# Nanobody mutations at the surface of MinC

The target is MinC, a bacterial protein that helps position the division septum. The site is a set of strands and adjoining loops, with a hydrophobic patch bordered by charged side chains.

Target sequence: MENNEKLQSLIKIIKQKRSYNNIDNNICYAKSIIINYHIRSGQQIYAKYSDLIVVNNVSNGAELIADGNIHIYGYMRGKALSGANGDKNCQIFCSKLYAELISIAGEYLVKDEIDKQFIGQASRIFLKRNLITIKQLS

Starting nanobody: QWQLVESGGGLVQAGGSLRLSCTASGFTIGDYFVGWYRQTAGNEREWVAFITSGGFINYADSVKGRFTISRDNAKNTVYLQMNSLKPEDTAVYYCATDGSEYGGGRSWGQGTPVTVSS

Predicted starting complex, target first:
């Protein structure tokens, strides 16, 4: 009686560990893609199944695309499309917001639609009820 | 003068197909982000698909595998091929770009109605 209950508990623990390993093996993800150089006009960066981290400036006419989040530690003057595979939970973070376009999961704002109070500011960009929302970071 | 014109909407039975067109005049459509959106009565406008200037394409989950966005730069046109249509796809369809004649703004077409009957 006691040994049978201990055996069933051990079997449950082993099954949980095997299930955890199967979840890890079935999860398709990548580490964040880190770019530490200036991304120039005409360049396109696509971070498939990954976050994109840019530690430098992004020029007008550059396109940043990620299935995950996008972080720009520098001047963001180009186009940024996070959650490009449709993930509405993704966000965009930048040190200085001058973007031509910001997009999350197909929702977007163009430069003239970005409230002037956020231009040049450190910003967090996310979806709230399918609406692009911008908050100041500092 | 920059214009976007949607066309190709109409009445179709469930399971049928339509191809919508978004034709630009006054500018080169391939230089811009182009999105397809739809709106049903009493609801907010919903994103359907987009193509970026660099050619990146994606779709809303509700249309993946049924709808295809494409661009023909020679005709200055972005298409939305809609297959396996459902009554839930009934809406007015709009295209929009991230450009405007004066820079930085958004341009919209007039919309093309699509009705999918059961």
């Amino acid at each position: 009686m006691e040994n049978n209950e201990k055996l069933q508990s051990l079997i449950k623990i082993i099954k949980q560990k095997r299930s955890y390993n199967n979840i890890d093996n079935n999860i398709c993800y990548a580490k964040s893609i880190i770019i530490n150089y200036h991304i120039r006009s005409g360049q396109q960066i696509y971070a498939k199944y990954s976050d994109l981290i840019v530690v430098n400036n992004v020029s007008n006419g550059a396109e940043l695309i990620a299935d995950g989040n996008i972080h720009i530690y520098g001047y963001m003057r180009g186009k940024a499309l996070s959650g490009a595979n449709g993930d509405k939970n993704c966000q965009i973070f930048c040190s200085k917001l001058y973007a031509e376009l910001i997009s999350i999961a197909g929702e977007y704002l163009v430069k003239d639609e970005i409230d002037k109070q956020f231009i040049g500011q450190a910003s967090r960009i996310f979806l709230k009820r399918n609406l692009i929302t911008i908050k100041q970071l500092s | 003068q920059w214009q976007l014109v949607e066309s190709g909407g109409g009445l179709v039975q469930a399971g049928g197909s339509l191809r919508l067109s978004c034709t630009a005049s006054g500018f080169t459509i391939g230089d811009y982000f182009v999105g397809w959106y739809r709106q049903t009565a009493g609801n907010e406008r919903e994103w359907v698909a987009f193509i970026t200037s660099g050619g990146f394409i994606n779709y809303a989950d509700s249309v993946k595998g049924r709808f295809t966005i494409s661009r023909d730069n020679a005709k200055n046109t972005v298409y939305l091929q809609m297959n396996s249509l459902k009554p839930e796809d009934t809406a007015v369809y709009y295209c929009a770009t991230d450009g405007s004649e004066y820079g930085g703004g958004r341009s919209w077409g007039q919309g093309t109605p699509v009705t999918v009957s059961s």

Residues are numbered sequentially along each chain, without an antibody scheme. Initially, nanobody Phe33, Phe50 and Phe56 together cover MinC Tyr46, Ile65, Leu81, Leu101 and Tyr108. The nanobody's CDR2 loop hydrogen-bonds to MinC Glu63, while CDR3 forms salt bridges with MinC Lys79 and Glu113. All structures and outcomes here are computed predictions, untested by experiment.

## 1. N58T and E101H

In CDR2, Asn58 hydrogen-bonds to the backbone of MinC Ala84, whereas CDR3 Glu101 has no stable partner. The pair of mutations is predicted to be highly advantageous and gives the current lead. Thr58 keeps the backbone bond, and His101 settles against MinC Val110 and Glu113. Removing a negative charge near Glu113 plausibly helps, although neither mutation is tested alone.

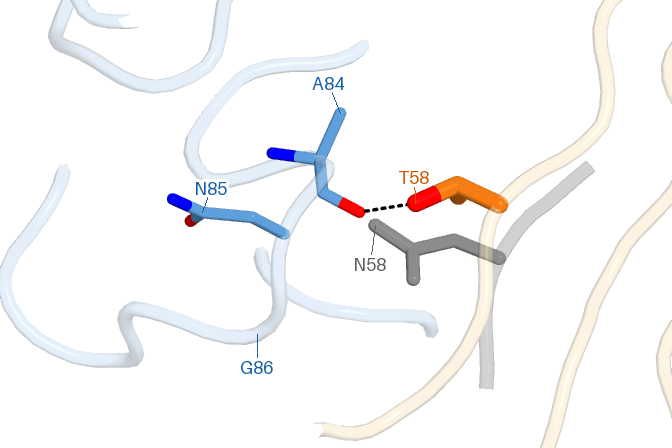
N58T beside MinC Ala84 and Asn85, with the old side chain gray, the new one orange and target residues blue. Dashes in these pictures mark polar contacts in a single prediction; the description keeps to bonds found in a majority of the models.

## 2. F56Y, T97Y and D98F

Nanobody Phe56 rests on MinC Tyr46 and Ile65. In CDR3, the Thr97 backbone bonds to MinC Tyr108, and Asp98 pairs with MinC Lys79. The variant is predicted to bind far more weakly and is dropped. It has no reliable pose, so crowding by the larger side chains is only a possible explanation.

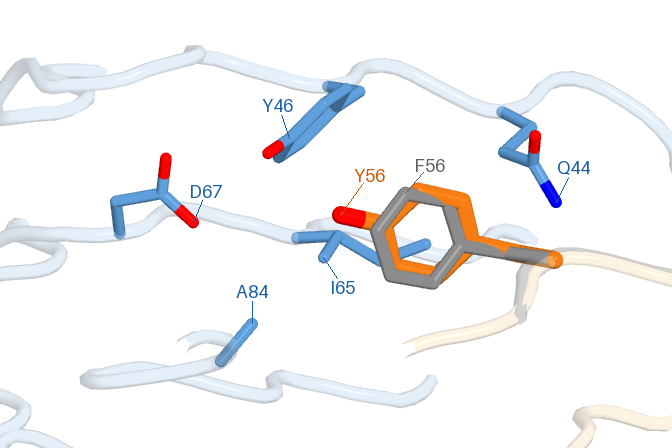
F56Y overlaid on the earlier pose, near MinC Tyr46 and Ile65.

## 3. F33M

Phe33 of CDR1 lies against MinC Leu81, Leu101 and Tyr108. Methionine is predicted to be damaging, so phenylalanine stays. Met33 retains the latter two contacts but loses Leu81, and nanobody Ser53 loses a hydrogen bond to MinC Lys79. A broad, rigid ring probably spans this patch better than a flexible chain.

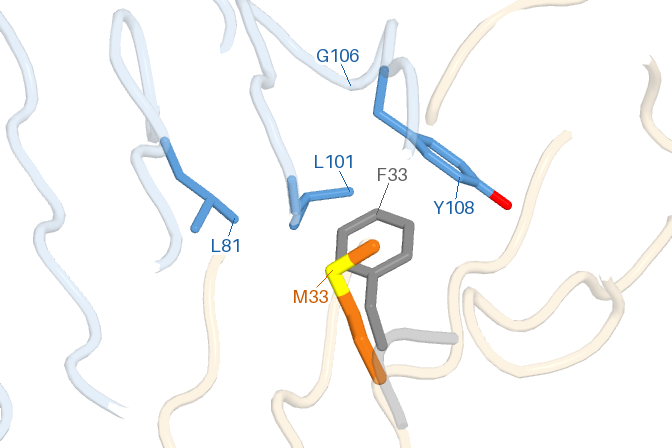
F33M with MinC Leu81, Leu101 and Tyr108.

## 4. S53P

Ser53 in CDR2 hydrogen-bonds to MinC Glu63 and Lys79. Proline is predicted to be tolerated, without gain, and is not adopted. It gives up those bonds and leans on Lys79, while nanobody Asp98 gains contact with MinC Leu101. The added packing may offset the lost polar interactions.

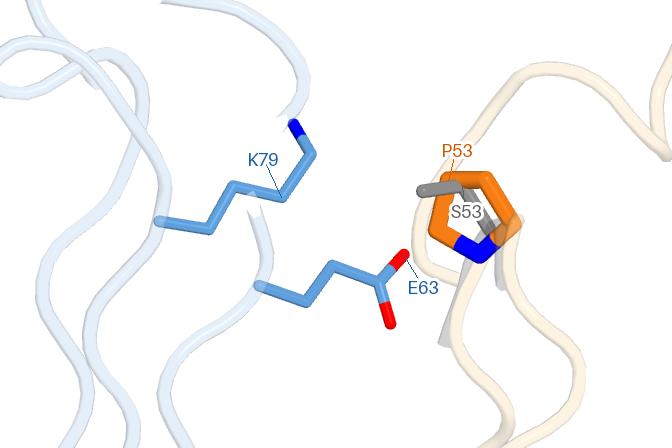
S53P beside MinC Glu63 and Lys79.

## 5. D31Y, G54D and R106E

CDR1 Asp31 grazes MinC Lys79, and the CDR2 Gly54 backbone bonds to MinC Glu63. CDR3 Arg106 engages MinC Tyr108 and forms a salt bridge with Glu113. The combination is predicted to be severely damaging and is discarded. No dependable pose emerges, but placing carboxylates near both target glutamates could cause repulsion.

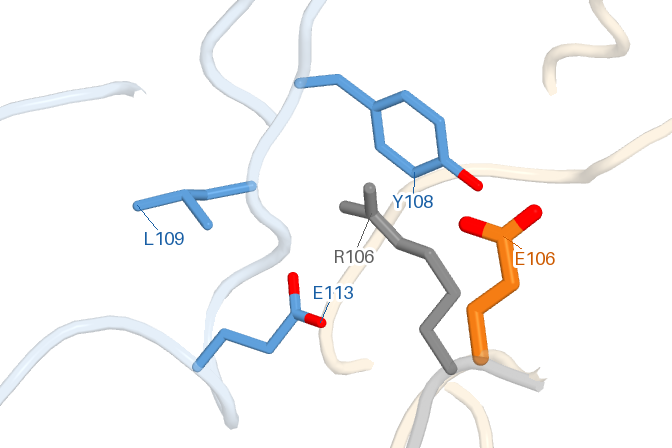
R106E superimposed on the earlier pose, near MinC Tyr108 and Glu113.

## 6. G54Y

Nanobody Gly54 reaches MinC Glu63 through its backbone alone. With tyrosine, predicted binding is essentially unchanged, and the current lead stands. Tyr54 contacts MinC Gly42, Gln44 and Glu63 and hydrogen-bonds to the Gly42 and Gly61 backbones. A large residue evidently fits, though the contacts do not explain why it brings no benefit.

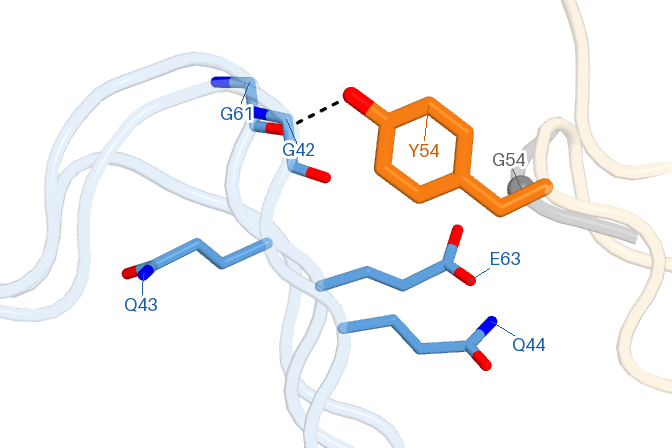
G54Y among MinC Gly42, Gln44, Gly61 and Glu63.

## 7. D31E and A96N

Nanobody Asp31 lies just within reach of MinC Lys79, and CDR3 Ala96 sits against MinC Tyr108. This variant is predicted to bind more weakly and is set aside. Glu31 finds no lasting partner, while Asn96 hydrogen-bonds to Tyr108. That bond may not repay the cost of stripping water from an amide, but either mutation could be responsible.

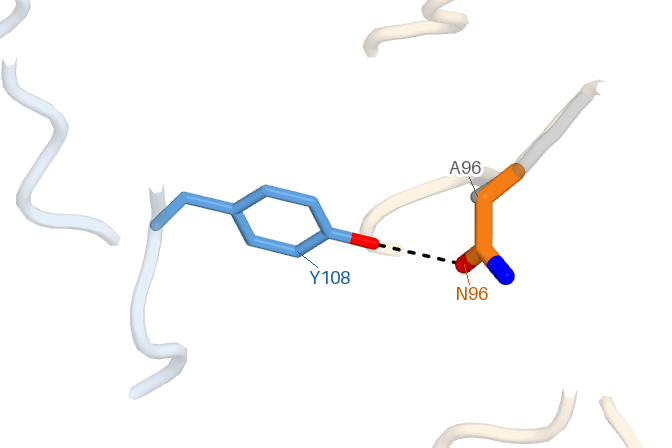
A96N beside MinC Tyr108, with the old nanobody overlaid on the new pose.

## 8. D98S

Asp98 in CDR3 forms a salt bridge with MinC Lys79. Serine is predicted to be advantageous and joins the current lead. The bridge disappears, and Ser98 only brushes MinC Leu101, Tyr108 and Val110. Such light contact hardly explains the gain; holding a carboxylate beside these hydrophobic residues may have cost more than the bridge returned.

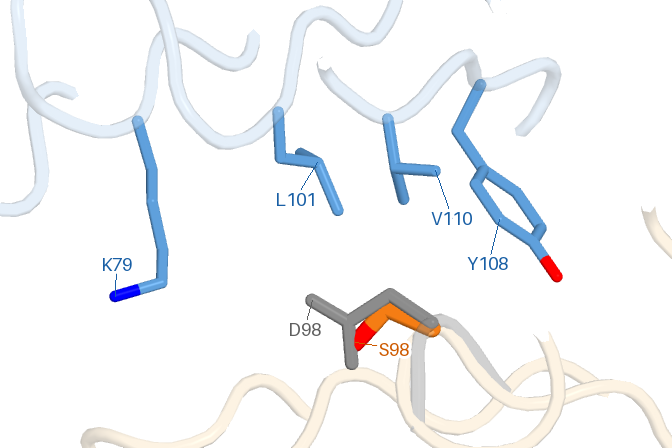
D98S with MinC Lys79, Leu101, Tyr108 and Val110.

## 9. S53V, S98D and H101E

Nanobody Ser53 bonds to MinC Glu63, Ser98 skims the hydrophobic patch, and His101 contacts MinC Tyr108, Val110 and Glu113. Much weaker binding is predicted, and the mutations are dropped. Val53 keeps only the backbone bond, Asp98 restores the bridge to MinC Lys79, and Glu101 disengages. The returning acidic residues are likely contributors, consistent with rounds 1 and 8.

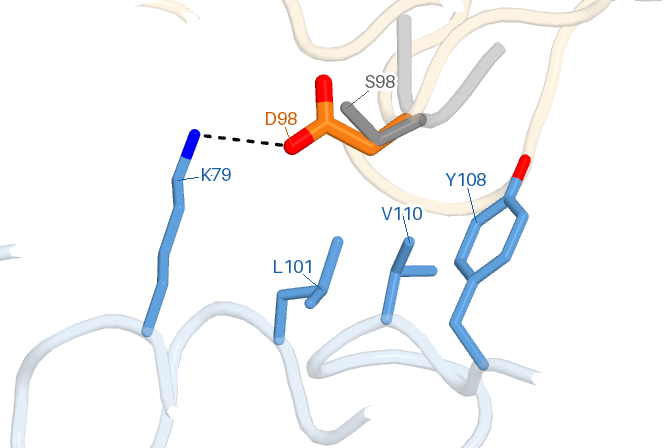
S98D near MinC Lys79, Leu101 and Tyr108.

## 10. T52R, S53N and F56I

Within CDR2, Thr52 and Ser53 both bond to MinC Glu63, while Phe56 covers MinC Tyr46, Ile65 and Ala84. The set is predicted to be strongly damaging and is not kept. The nanobody can no longer be placed with confidence. Losing the short hydroxyl side chains and the aromatic ring together may spoil the loop's fit.

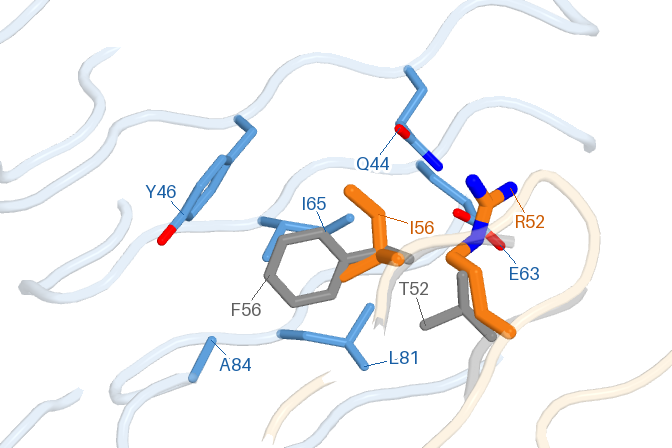
F56I and T52R overlaid on the earlier pose, near MinC Tyr46, Glu63 and Ile65.

## 11. A96I

The methyl group of nanobody Ala96 lies near MinC Tyr108. Isoleucine is predicted to be tolerated but no better, so alanine remains. Ile96 touches the same tyrosine and gains no other partner, suggesting that extra nonpolar bulk fits here but adds little.

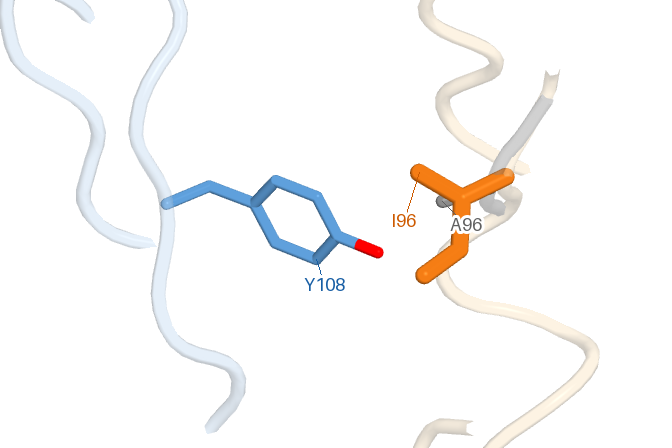
A96I against MinC Tyr108.

## 12. G54L, T97S and R106H

The nanobody's Gly54 backbone bonds to MinC Gln44 and Glu63, and its Thr97 backbone to MinC Tyr108. Its Arg106 also bonds to Tyr108 and pairs with MinC Glu113. The variant is predicted to bind more tightly and becomes the current lead.

Leu54 nestles against MinC Gly42, Gln44 and Glu63, and Ser97 preserves the backbone bond. His106 rests on Tyr108 without arginine's polar interactions. Leucine's packing may help, but tyrosine made similar contacts without benefit, so the credit cannot be assigned.

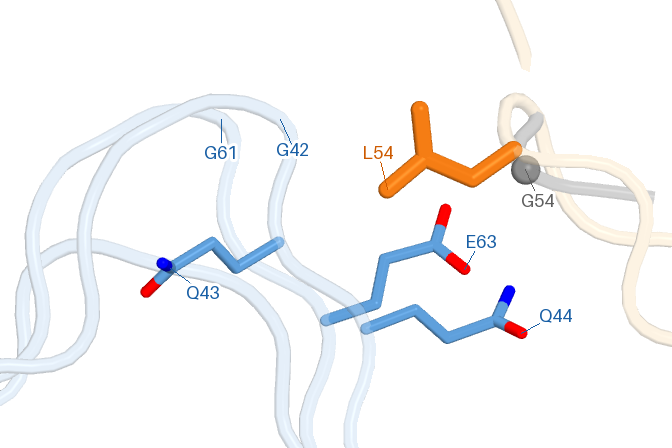
G54L beside MinC Gly42, Gln44 and Glu63.

## 13. L54R and S98Y

Nanobody Leu54 contacts MinC Gly42, Gln44 and Glu63, while Ser98 lightly meets the patch around MinC Leu101. These mutations are predicted to be very damaging and are discarded. The pose changes: Arg54 now pairs with MinC Glu107, and Tyr98 reaches MinC Glu63, Ile65 and Leu81. The shift suggests that the earlier arrangement cannot accommodate one or both residues.

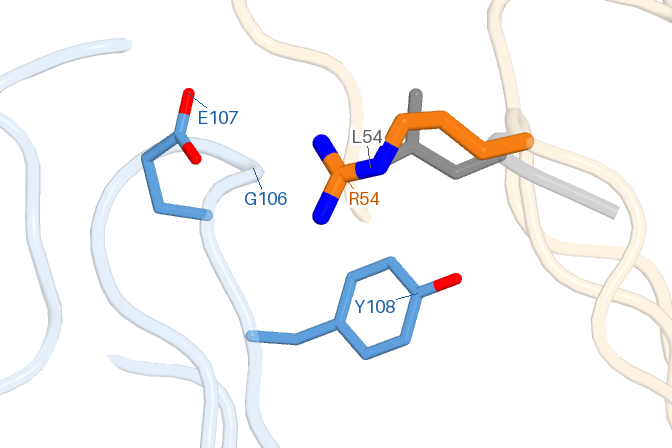
L54R near MinC Glu107 and Tyr108, with the old nanobody superimposed on the new pose.

## 14. L54S, G55Q and H101R

In CDR2, Leu54 lies against MinC Gly42, Gln44 and Glu63, and Gly55 grazes that glutamine. Nanobody His101 bonds to MinC Tyr108 and Glu113 and touches Val110. Weaker binding is predicted, leaving the current lead in place. Ser54 hydrogen-bonds to Gln44 and Glu63, Gln55 has no steady partner, and Arg101 forms a salt bridge with Glu113 but leaves Tyr108 and Val110. The new polar interactions apparently fail to replace the lost packing.

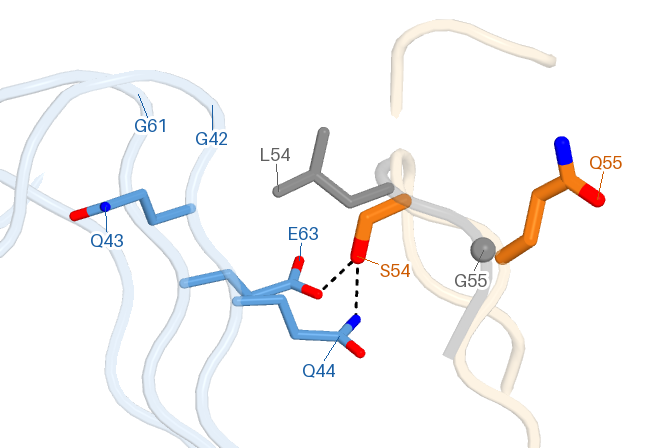
L54S and G55Q with MinC Gly42, Gln44 and Glu63.

## 15. F56Y, S97G and H106Y

Nanobody Phe56 covers MinC Tyr46 and Ile65, while CDR3 Ser97 and His106 engage MinC Tyr108. The variant is predicted to bind much more weakly and is dropped. Its pose is uncertain. F56Y also appears in round 2, hinting that the added hydroxyl is unwelcome, although glycine could also loosen CDR3.

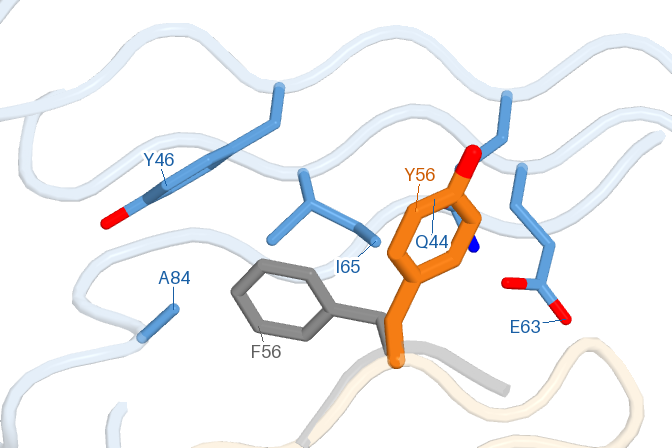
F56Y placed on the earlier pose, beside MinC Tyr46, Glu63 and Ile65.

## 16. T52H, F56M and H101R

Nanobody Thr52 bonds to MinC Glu63, Phe56 meets MinC Tyr46 and Ile65, and His101 spans MinC Tyr108, Val110 and Glu113. Replacing them is predicted to be severely damaging, and the current lead is retained. Without a credible pose the cause is unclear, though both CDR2 and CDR3 may lose their hold.

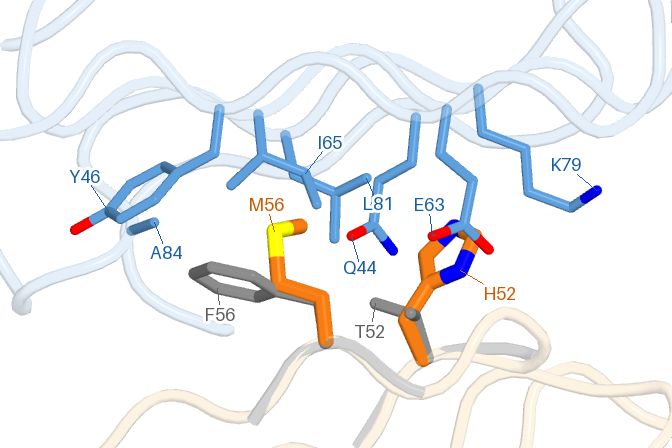
F56M and T52H overlaid on the earlier pose, near MinC Tyr46, Glu63 and Ile65.

## What the predictions favor

The best design comes from round 12 and carries G54L, N58T, T97S, D98S, E101H and R106H. It is predicted to bind far more tightly than the starting nanobody, with a confidently modelled interface.

Final sequence: QWQLVESGGGLVQAGGSLRLSCTASGFTIGDYFVGWYRQTAGNEREWVAFITSLGFITYADSVKGRFTISRDNAKNTVYLQMNSLKPEDTAVYYCASSGSHYGGGHSWGQGTPVTVSS

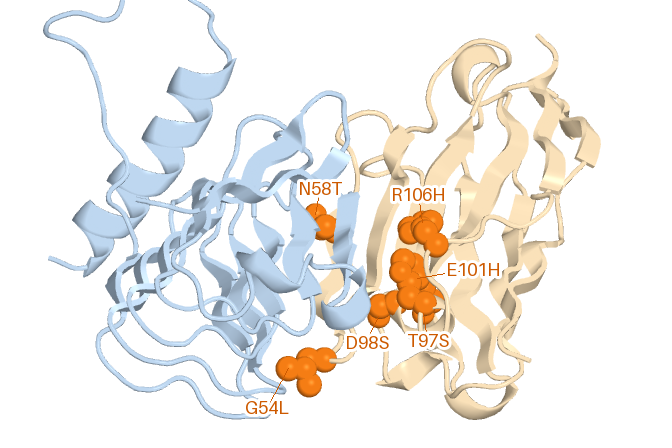
The final complex, with MinC pale blue, the nanobody pale orange and side chains that differ from the start as orange spheres.

The predictions favor aromatic cover for MinC's hydrophobic patch. Nanobody Phe33 has the most direct support. Phe56 is replaced only alongside other residues, always unfavorably, and Trp47 and Phe50 make contacts but are never varied. Around this core, the favored nanobody offers Thr52 and Ser53 hydroxyls to MinC Glu63, although proline is tolerated at 53. It also places Leu54 near MinC Gln44, Thr58 at MinC Ala84, and a nonpolar residue at 96 against MinC Tyr108.

Elsewhere in CDR3, the predictions prefer small, neutral serine to aspartate at 98, and the best design sets His101 and His106 against MinC Tyr108. They argue against acidic residues near MinC Glu63 or Glu113 and bulky residues at nanobody positions 52 and 98, though this evidence comes from combined mutations. An extra salt bridge or hydrogen bond does not by itself ensure tighter predicted binding, especially when it comes at the expense of packing.